# Fitting an antibody to a Helicobacter DUF1353 protein

How does an antibody grip a surface where oily and charged side chains sit side by side? This site on a DUF1353 domain-containing protein from Helicobacter mixes both across loops and strands, so a binder must cover hydrophobic groups without stranding charges away from water.

Target sequence: MRSFTSELRLIMSDKGESITLLEGFYYYRAPLRLDIMGEKLEHCIIVPKGFRSDGFSNFGAHFFVNKFGRGLKCAILHDYLCEQFHKGKISRKEADEIFLESMLETKAFNPLKARLIYACVRAFALLKGYE

Starting antibody Fv: VH: EVQLQESGPSLVKPSQTLSLTCSVTGDSVTSRAYSWIRKFPGNKLEYMGYINAKGNTGYHPSLKSRISITRDTSKNQYYLQLNSVTTEDTATYYCARGNDGYWGQGTSVTVSS VL: DIVLTQSPATLSVTPGDSVSLSCRASQSDDNYIHWYQQKSHESPRLLIKYVVRLESGIPSRFSGSGSGTDFTLSINSVETEDFGMYFCQQVSRKTITFGGGTKLEIK

Computed backbone of the complex, before any changes:
């Protein structure tokens, strides 16, 4: 089952320009994978304790500002995956696709809004030349 | 409630074949993958192998020449056969289902003259 | 051929202490780490699946973390029933392997 599994605990900087996680959280996702035994292998993405998101306060503020819970976790997950993209661990396209997936699967936004947010993020990534 | 129970000899002589049975209740032996794991003296665990729902097997590379895992669906049991045992095969043997935490109680097997 | 190295081999603590047990994988590929506890004369008990997922019925003082090759089981305020062996297990599309274990014992 795709879900976030813990409460969000964080510190926000004095100017509201960054957040730092006090506790990690994780996102369980599909698609289904199988282990060597043919048993279901769940995929989990871990956003670690101490993760800092520096661009959160400015980017997408109008789309996210008044949402608590799953919408905020989706945004933090995406910031983390974008960091992993810069480290060469994941493509930007895959990071953005996981962002859309998390918004839809956790019902953080209605499907039309989620897809609009995704389109904006993809357009920004393509303008920056990210893959 | 899924339960697994190991059975078989507690003493086997070197060069003989170790044969163990796992009896499964509360689930079909063909519904999931089922495994054999052993714990050596000194508290080291070794994953030995599995038989999956389709009946395909996979084995630890160090055991591949000597190990066989089979099943009998009419008895809802699966089996471990380990050929040419030595004293280094002395261990507690466990059966287990998949990766979901259902283990048997274990059976102690000693290999000695 | 993934090797899981657990450290320390033995950890002596007083009840109430908080502890961290390390599991390191020799490769960074697809490490889905599970954690087991085994007390004397008992079968292994599954504590955590997929690095962080606490199994049903396991006390919240247990938690997991890590990524890549470095994974940690944490016990916040150890209780007397927590003493015993702890094993990490890697399960992937290619392999299943146990770590060498850490013994948690009373000081």
């Amino acid at each position: 089952m795709r879900s976030f599994t813990s409460e969000l605990r964080l510190i926000m900087s004095d100017k509201g320009e960054s957040i730092t996680l006090l506790e990690g959280f994780y996102y369980y996702r599909a698609p289904l994978r199988l282990d060597i035994m043919g048993e279901k292998l769940e995929h989990c993405i871990i956003v670690p304790k101490g993760f800092r998101s520096d661009g959160f306060s400015n980017f997408g503020a109008h789309f996210f500002v008044n949402k608590f819970g799953r919408g905020l976790k989706c945004a933090i997950l995406h910031d983390y995956l974008c960091e992993q993209f810069h480290k060469g661990k994941i493509s930007r396209k895959e990071a953005d696709e996981i962002f859309l997936e998390s918004m839809l699967e956790t019902k953080a936004f209605n499907p039309l809004k989620a897809r609009l947010i995704y389109a904006c993020v993809r357009a920004f990534a393509l303008l920056k030349g990210y893959e | 409630e899924v339960q697994l129970q190991e059975s078989g000899p507690s003493l086997v002589k070197p060069s003989q074949t170790l044969s163990l049975t796992c009896s499964v209740t509360g689930d079909s032996v063909t519904s999931r993958a089922y495994s054999w794991i052993r714990k050596f003296p000194g508290n080291k665990l070794e994953y030995m192998g599995y038989i999956n729902a389709k009946g395909n097997t996979g084995y630890h590379p160090s055991l591949k020449s000597r190990i066989s895992i089979t099943r009998d669906t009419s008895k809802n049991q699966y089996y471990l056969q380990l050929n040419s045992v030595t004293t280094e095969d002395t261990a507690t043997y466990y059966c287990a289902r998949g990766n979901d935490g259902y283990w048997g109680q274990g059976t102690s097997v000693t290999v000695s003259s | 051929d993934i090797v899981l190295t657990q450290s320390p081999a033995t950890l002596s603590v007083t009840p109430g202490d908080s502890v961290s047990l390390s599991c390191r994988a020799s490769q960074s590929d697809d490490n889905y780490i599970h954690w087991y506890q085994q007390k004397s004369h008992e079968s292994p008990r599954l504590l955590i699946k997929y690095v962080v997922r606490l199994e049903s019925g396991i006390p919240s003082r247990f938690s997991g973390s890590g990524s890549g090759t470095d994974f940690t089981l944490s016990i916040n305020s150890v209780e007397t029933e927590d003493f015993g062996m702890y094993f990490c297990q890697q399960v992937s599309r290619k392999t299943i392997t146990f770590g060498g274990g850490t013994k948690l014992e009373i000081k």

Every effect on binding described here comes from scoring a computed structure, with nothing measured experimentally. Antibody residues carry H: (heavy) or L: (light) and are numbered sequentially along each chain; unprefixed residues belong to the target. Each candidate is compared with its parent, the best design so far.

## H:Y50N/L:Y32V/L:V52T

What happens when two tyrosines shrink and a CDR-L2 valine turns polar? The starting antibody has no reliable docked position, so its contacts are unknown.

The candidate underperforms in silico. It is not reliably placed either, leaving no contacts to explain why.

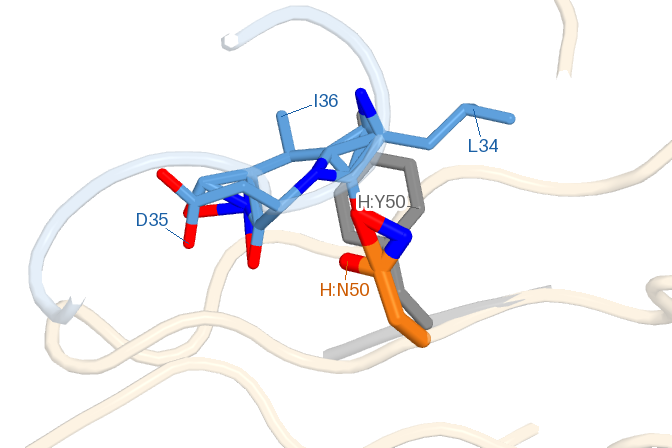
H:Y50N near target Leu34, Asp35 and Ile36, with the parent overlaid on the candidate's pose (old side chain gray, new orange, target blue). Throughout, dashed lines are the polar contacts of just the one model drawn; some don't hold up in repeat predictions, and the text doesn't count them.

## H:Y50R/H:N52R/L:K94R

Do two arginines in CDR-H2 and another in CDR-L3 suit this surface?

Together they are predicted to be damaging. Despite the added positive charge, the binding geometry remains uncertain.

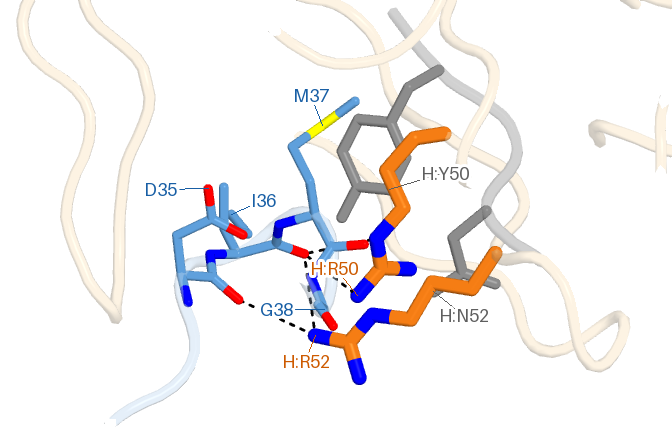
H:Y50R/H:N52R beside target Asp35, Ile36 and Met37.

## H:A33M/H:N99D/L:Y32F

What about lengthening H:Ala33, making H:Asn99 acidic and removing the hydroxyl of L:Tyr32?

This set is inferior by the score, and no dependable complex emerges.

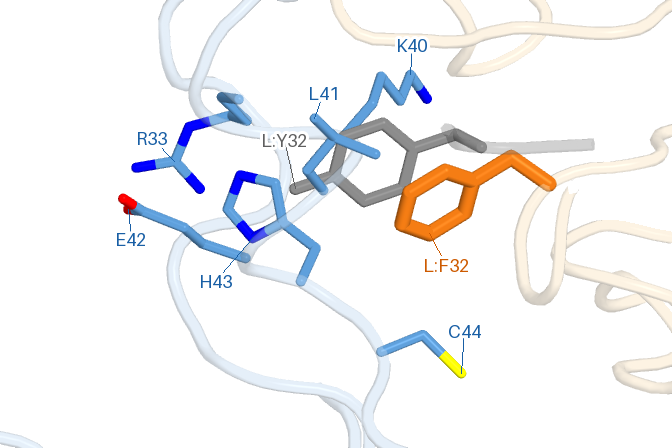
L:Y32F near target Leu41, Glu42 and His43.

## H:R32N/H:A33N/L:Y50W

How do two CDR-H1 asparagines fare alongside a larger ring in CDR-L2?

They underperform in silico. The model again leaves the antibody's placement unresolved.

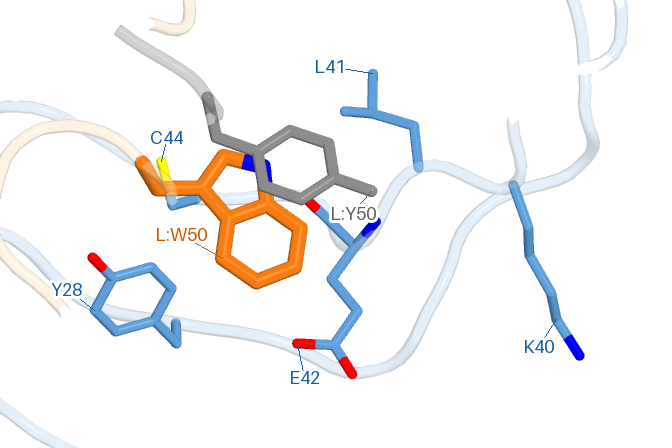
L:Y50W near target Tyr28, Glu42 and Cys44.

## H:A33I/H:Y50I/L:R93V

What if an alanine, a tyrosine and an arginine all become branched hydrophobic residues?

The substitutions are predicted to be damaging, with no trustworthy interface to suggest a cause.

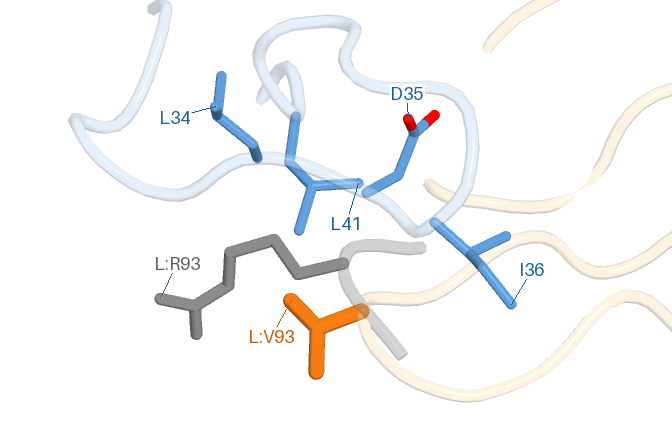
L:R93V near target Leu34, Ile36 and Leu41, with the parent overlaid on the candidate's pose.

## H:A33V/H:S35K/L:S92A

What follows from adding bulk and charge to CDR-H1 while removing a CDR-L3 hydroxyl?

The result is inferior by the score and still lacks a credible docking. The starting antibody remains the parent.

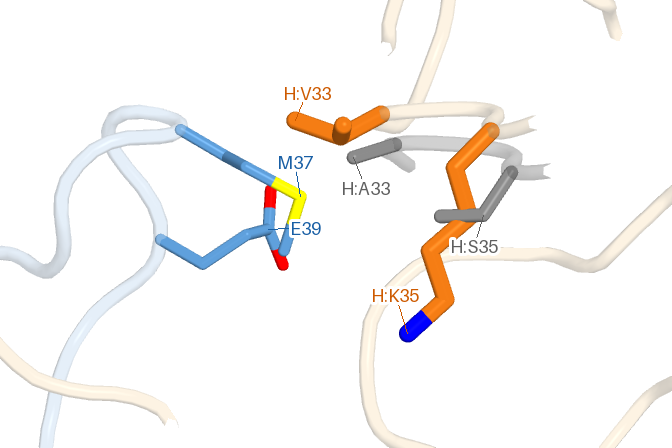
H:A33V/H:S35K beside target Met37 and Glu39.

## H:N52Q/L:D30Y/L:V52S/L:R93F

How does a longer CDR-H2 amide combine with a CDR-L2 serine and two aromatics in place of charged residues?

This candidate is far superior by the score and becomes the parent. A defined complex appears: H:Gln52 hydrogen-bonds to the Ile36 backbone and rests against Met37. L:Ser52 lies against Tyr26 and hydrogen-bonds to Tyr28 through both backbone and hydroxyl.

L:Tyr30 finds no consistent partner, and L:Phe93 only grazes Arg33 through Ile36 and Leu41. Glutamine's reach and serine's hydroxyl plausibly anchor separate patches, though no substitution is tested alone.

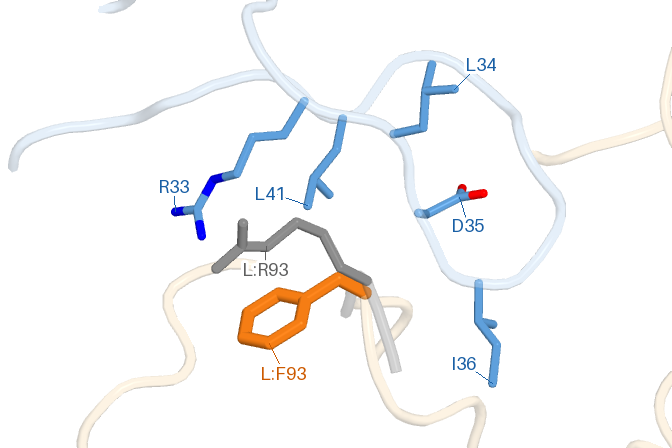
L:R93F near target Arg33, Ile36 and Leu41.

## H:G98S/H:N99S/L:F93R

H:Gly98 skims Met37 and Glu39, H:Asn99 skims Asp35 and Met37, and L:Phe93 is loosely engaged too. What do two serines and a restored arginine do?

They are predicted to be advantageous and are carried forward. H:Ser98 only brushes Met37, but H:Ser99 settles against Glu39 and L:Arg93 against Arg33. Closer packing may outweigh the repulsion between those arginines, and between L:Arg53 and the now nearby Arg2.

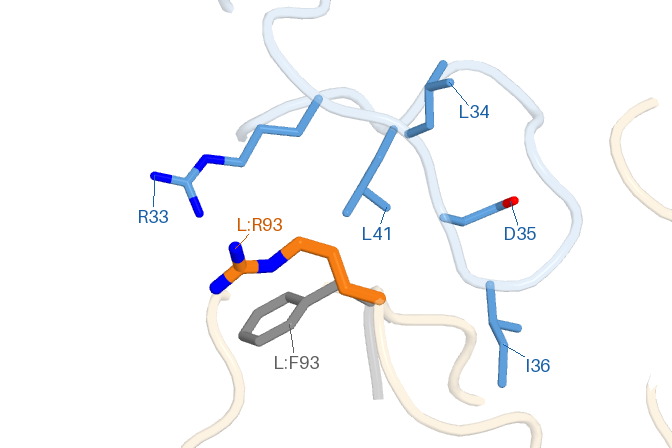
L:F93R beside target Arg33, Asp35 and Leu41.

## H:Y50I/L:Y30L/L:Y32R/L:R93M

H:Tyr50 hydrogen-bonds to the Ile36 backbone and covers Ile36 and Met37. L:Tyr32 meets Leu41, L:Arg93 meets Arg33, and L:Tyr30 has no stable contact. How does replacing all four turn out?

The candidate underperforms badly in silico and can no longer be placed reliably. Isoleucine cannot supply tyrosine's hydrogen bond, and arginine may suit Leu41 poorly; either could contribute.

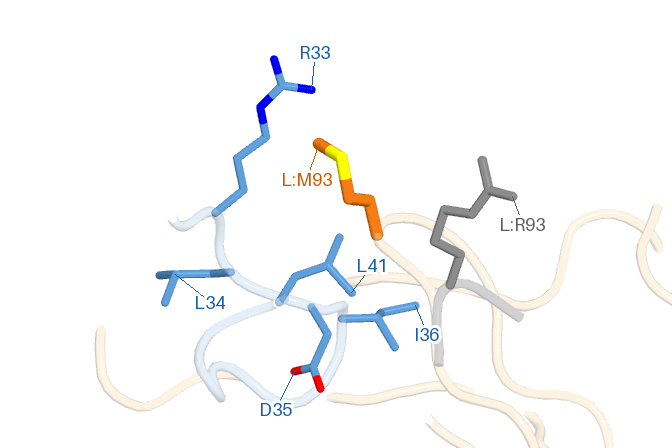
L:R93M near target Arg33, Ile36 and Leu41.

## L:N31S/L:R93K/L:T95G

L:Asn31 bonds to the Cys44 backbone and touches Ile46, L:Arg93 adjoins Arg33, and L:Thr95 grazes Ile36. What does shortening each do?

It is predicted to be severely damaging, and the docking becomes uncertain. Serine may fall short of Cys44, while glycine may loosen CDR-L3.

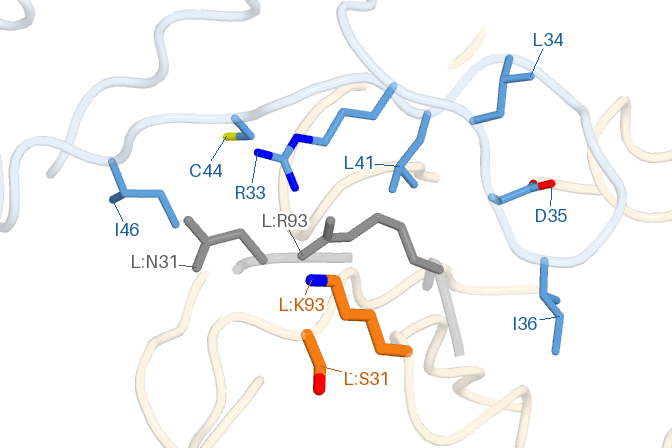
L:N31S/L:R93K overlaid on the parent's pose, near target Arg33, Cys44 and Ile46.

## H:A33I/L:Y32N/L:R53L

H:Ala33 fits against Met37 and Glu39, its backbone bonding to the latter. L:Tyr32 touches Leu41, while L:Arg53 contacts Arg2 and Tyr28 and forms a salt bridge with Glu42. How do isoleucine, asparagine and leucine compare?

They are far inferior by the score, with no convincing complex. Leucine cannot form the salt bridge, and isoleucine may crowd the target loop, but their effects cannot be separated.

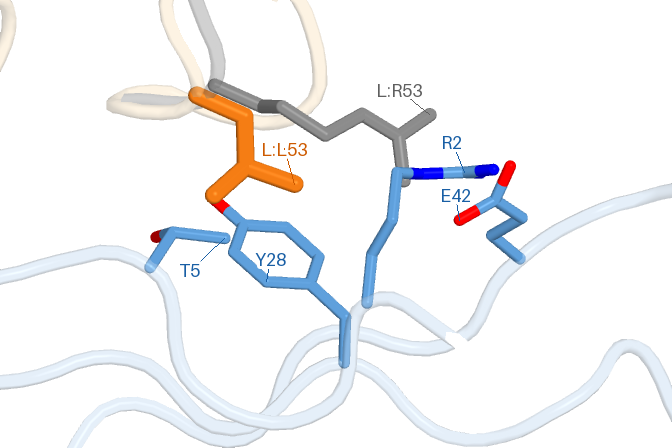
L:R53L overlaid on the parent's pose, near target Arg2, Tyr28 and Glu42.

## H:S99T/L:S52K/L:R93V

H:Ser99 touches Glu39, L:Ser52 engages Tyr26 and Tyr28, and L:Arg93 lies along Arg33. What if both serines grow and the arginine shrinks?

This combination greatly underperforms in silico and loses its defined placement. One likely cause is that a long lysine cannot reproduce serine's close hydrogen bonding to Tyr28.

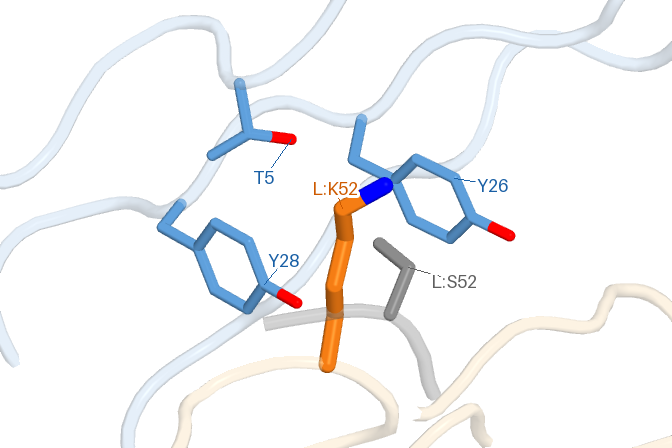
L:S52K near target Thr5, Tyr26 and Tyr28.

## L:V91G/L:R93H/L:I96P

In CDR-L3, L:Val91 contacts Asp35, L:Arg93 contacts Arg33, and L:Ile96 contacts Ile36 and Met37. How do glycine, histidine and proline serve here?

The trio is predicted to be highly damaging, leaving no reliable contacts to inspect. Glycine frees the backbone and proline constrains it, so the loop may change shape.

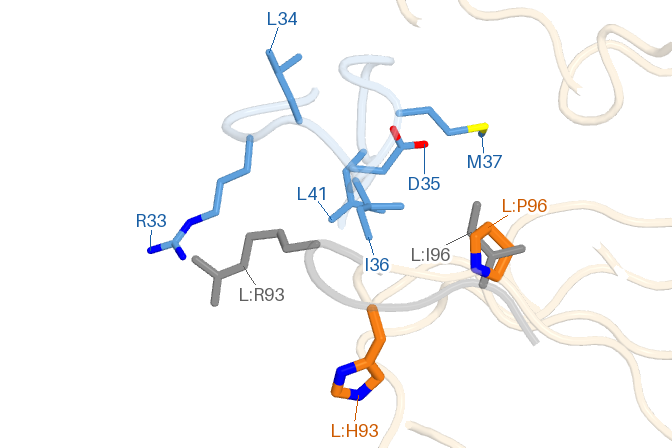
L:R93H/L:I96P overlaid on the parent's pose, near target Arg33, Ile36 and Met37.

## L:Y32A/L:S92D/L:I96V

L:Tyr32 rests on Leu41, L:Ser92 pairs backbone to backbone with Ile36, and L:Ile96 touches Ile36 and Met37. What comes of trimming two side chains and adding an acid?

The candidate outperforms the parent in silico and replaces it. L:Ala32 hardly reaches Leu41, but L:Asp92 now contacts that leucine while keeping the backbone bond. L:Val96 retains Met37.

Nearby, L:Tyr30 gains Leu41 and His43, and the L:Asp29 backbone bonds to His43. H:Arg32 and H:Ser99 lose packing against Glu39, while L:Arg53 escapes its close approach to Arg2. Removing the bulky ring may let CDR-L1 settle closer, although the gain belongs to the whole set.

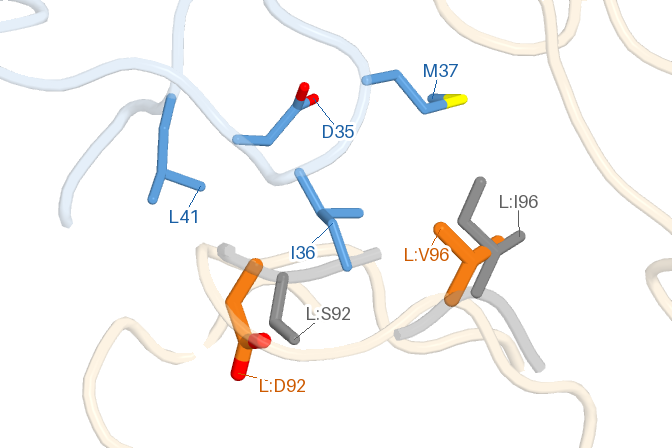
L:S92D/L:I96V beside target Ile36, Met37 and Leu41.

## L:Y30F/L:Y50A/L:R93K

L:Tyr30 now contacts Arg33, Leu41 and His43 and pairs with the Cys44 backbone. L:Tyr50 covers Tyr28, Glu42 and Cys44, hydrogen-bonding to the first two, and L:Arg93 touches Arg33 and Leu41. What happens when each gets smaller?

The result is inferior by the score, so the parent stays. L:Phe30 keeps His43 but shifts toward Ile45, Gln84 and Ile90. L:Ala50 loses Cys44 and the bond to the Glu42 backbone, whereas L:Lys93 preserves arginine's contacts.

L:Asp29 and L:Asn31 also lose their hydrogen bonds to His43 and Cys44. New packing elsewhere against Glu39 and Glu42 apparently cannot compensate for this disrupted network.

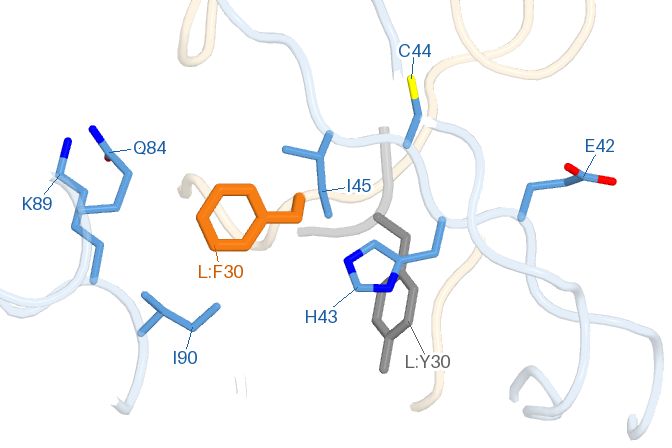
L:Y30F near target His43, Ile45, Gln84 and Ile90.

## What this target wants from a binder

The best design carries H:N52Q/H:G98S/H:N99S/L:D30Y/L:Y32A/L:V52S/L:S92D/L:I96V. It far outperforms the starting antibody in silico, with moderate confidence in its predicted interface.

Final sequence: VH: EVQLQESGPSLVKPSQTLSLTCSVTGDSVTSRAYSWIRKFPGNKLEYMGYIQAKGNTGYHPSLKSRISITRDTSKNQYYLQLNSVTTEDTATYYCARSSDGYWGQGTSVTVSS VL: DIVLTQSPATLSVTPGDSVSLSCRASQSDYNAIHWYQQKSHESPRLLIKYVSRLESGIPSRFSGSGSGTDFTLSINSVETEDFGMYFCQQVDRKTVTFGGGTKLEIK

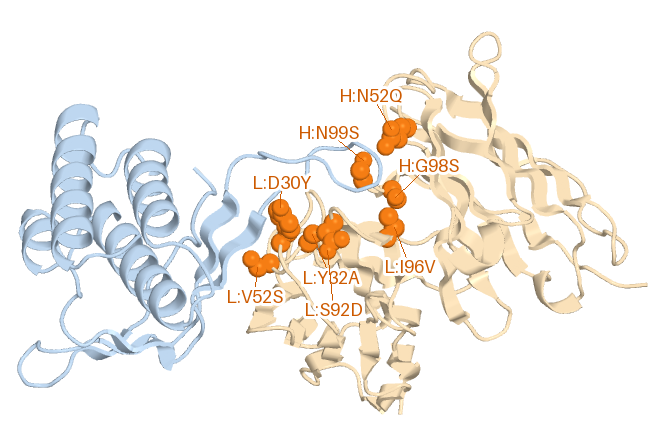
The final complex, with the target pale blue, the antibody pale orange and side chains differing from the start as orange spheres.

Along the target's Ile36–Met37 loop, the predictions favor hydrophobic cover combined with hydrogen bonds to its backbone. H:Tyr50 and H:Gln52 supply long side chains with polar tips, L:Asp92 pairs through its own backbone, and compact H:Ala33 and L:Val96 flank Met37.

On the strands, they favor a small hydroxyl at L:Ser52 for Tyr28, an amide at L:Asn31 for Cys44, and aromatic rings at L:Tyr30 and L:Tyr50, with little bulk needed at L:Ala32. Positive H:Arg32 and L:Arg53 pair with Glu39 and Glu42.

The predictions disfavor sets that enlarge H:Ala33 or L:Ser52, replace H:Tyr50 or L:Tyr50, shorten L:Asn31, remove the Glu42 salt bridge, or put glycine or proline into CDR-L3. Because substitutions always come in groups here, each single-position preference remains an inference.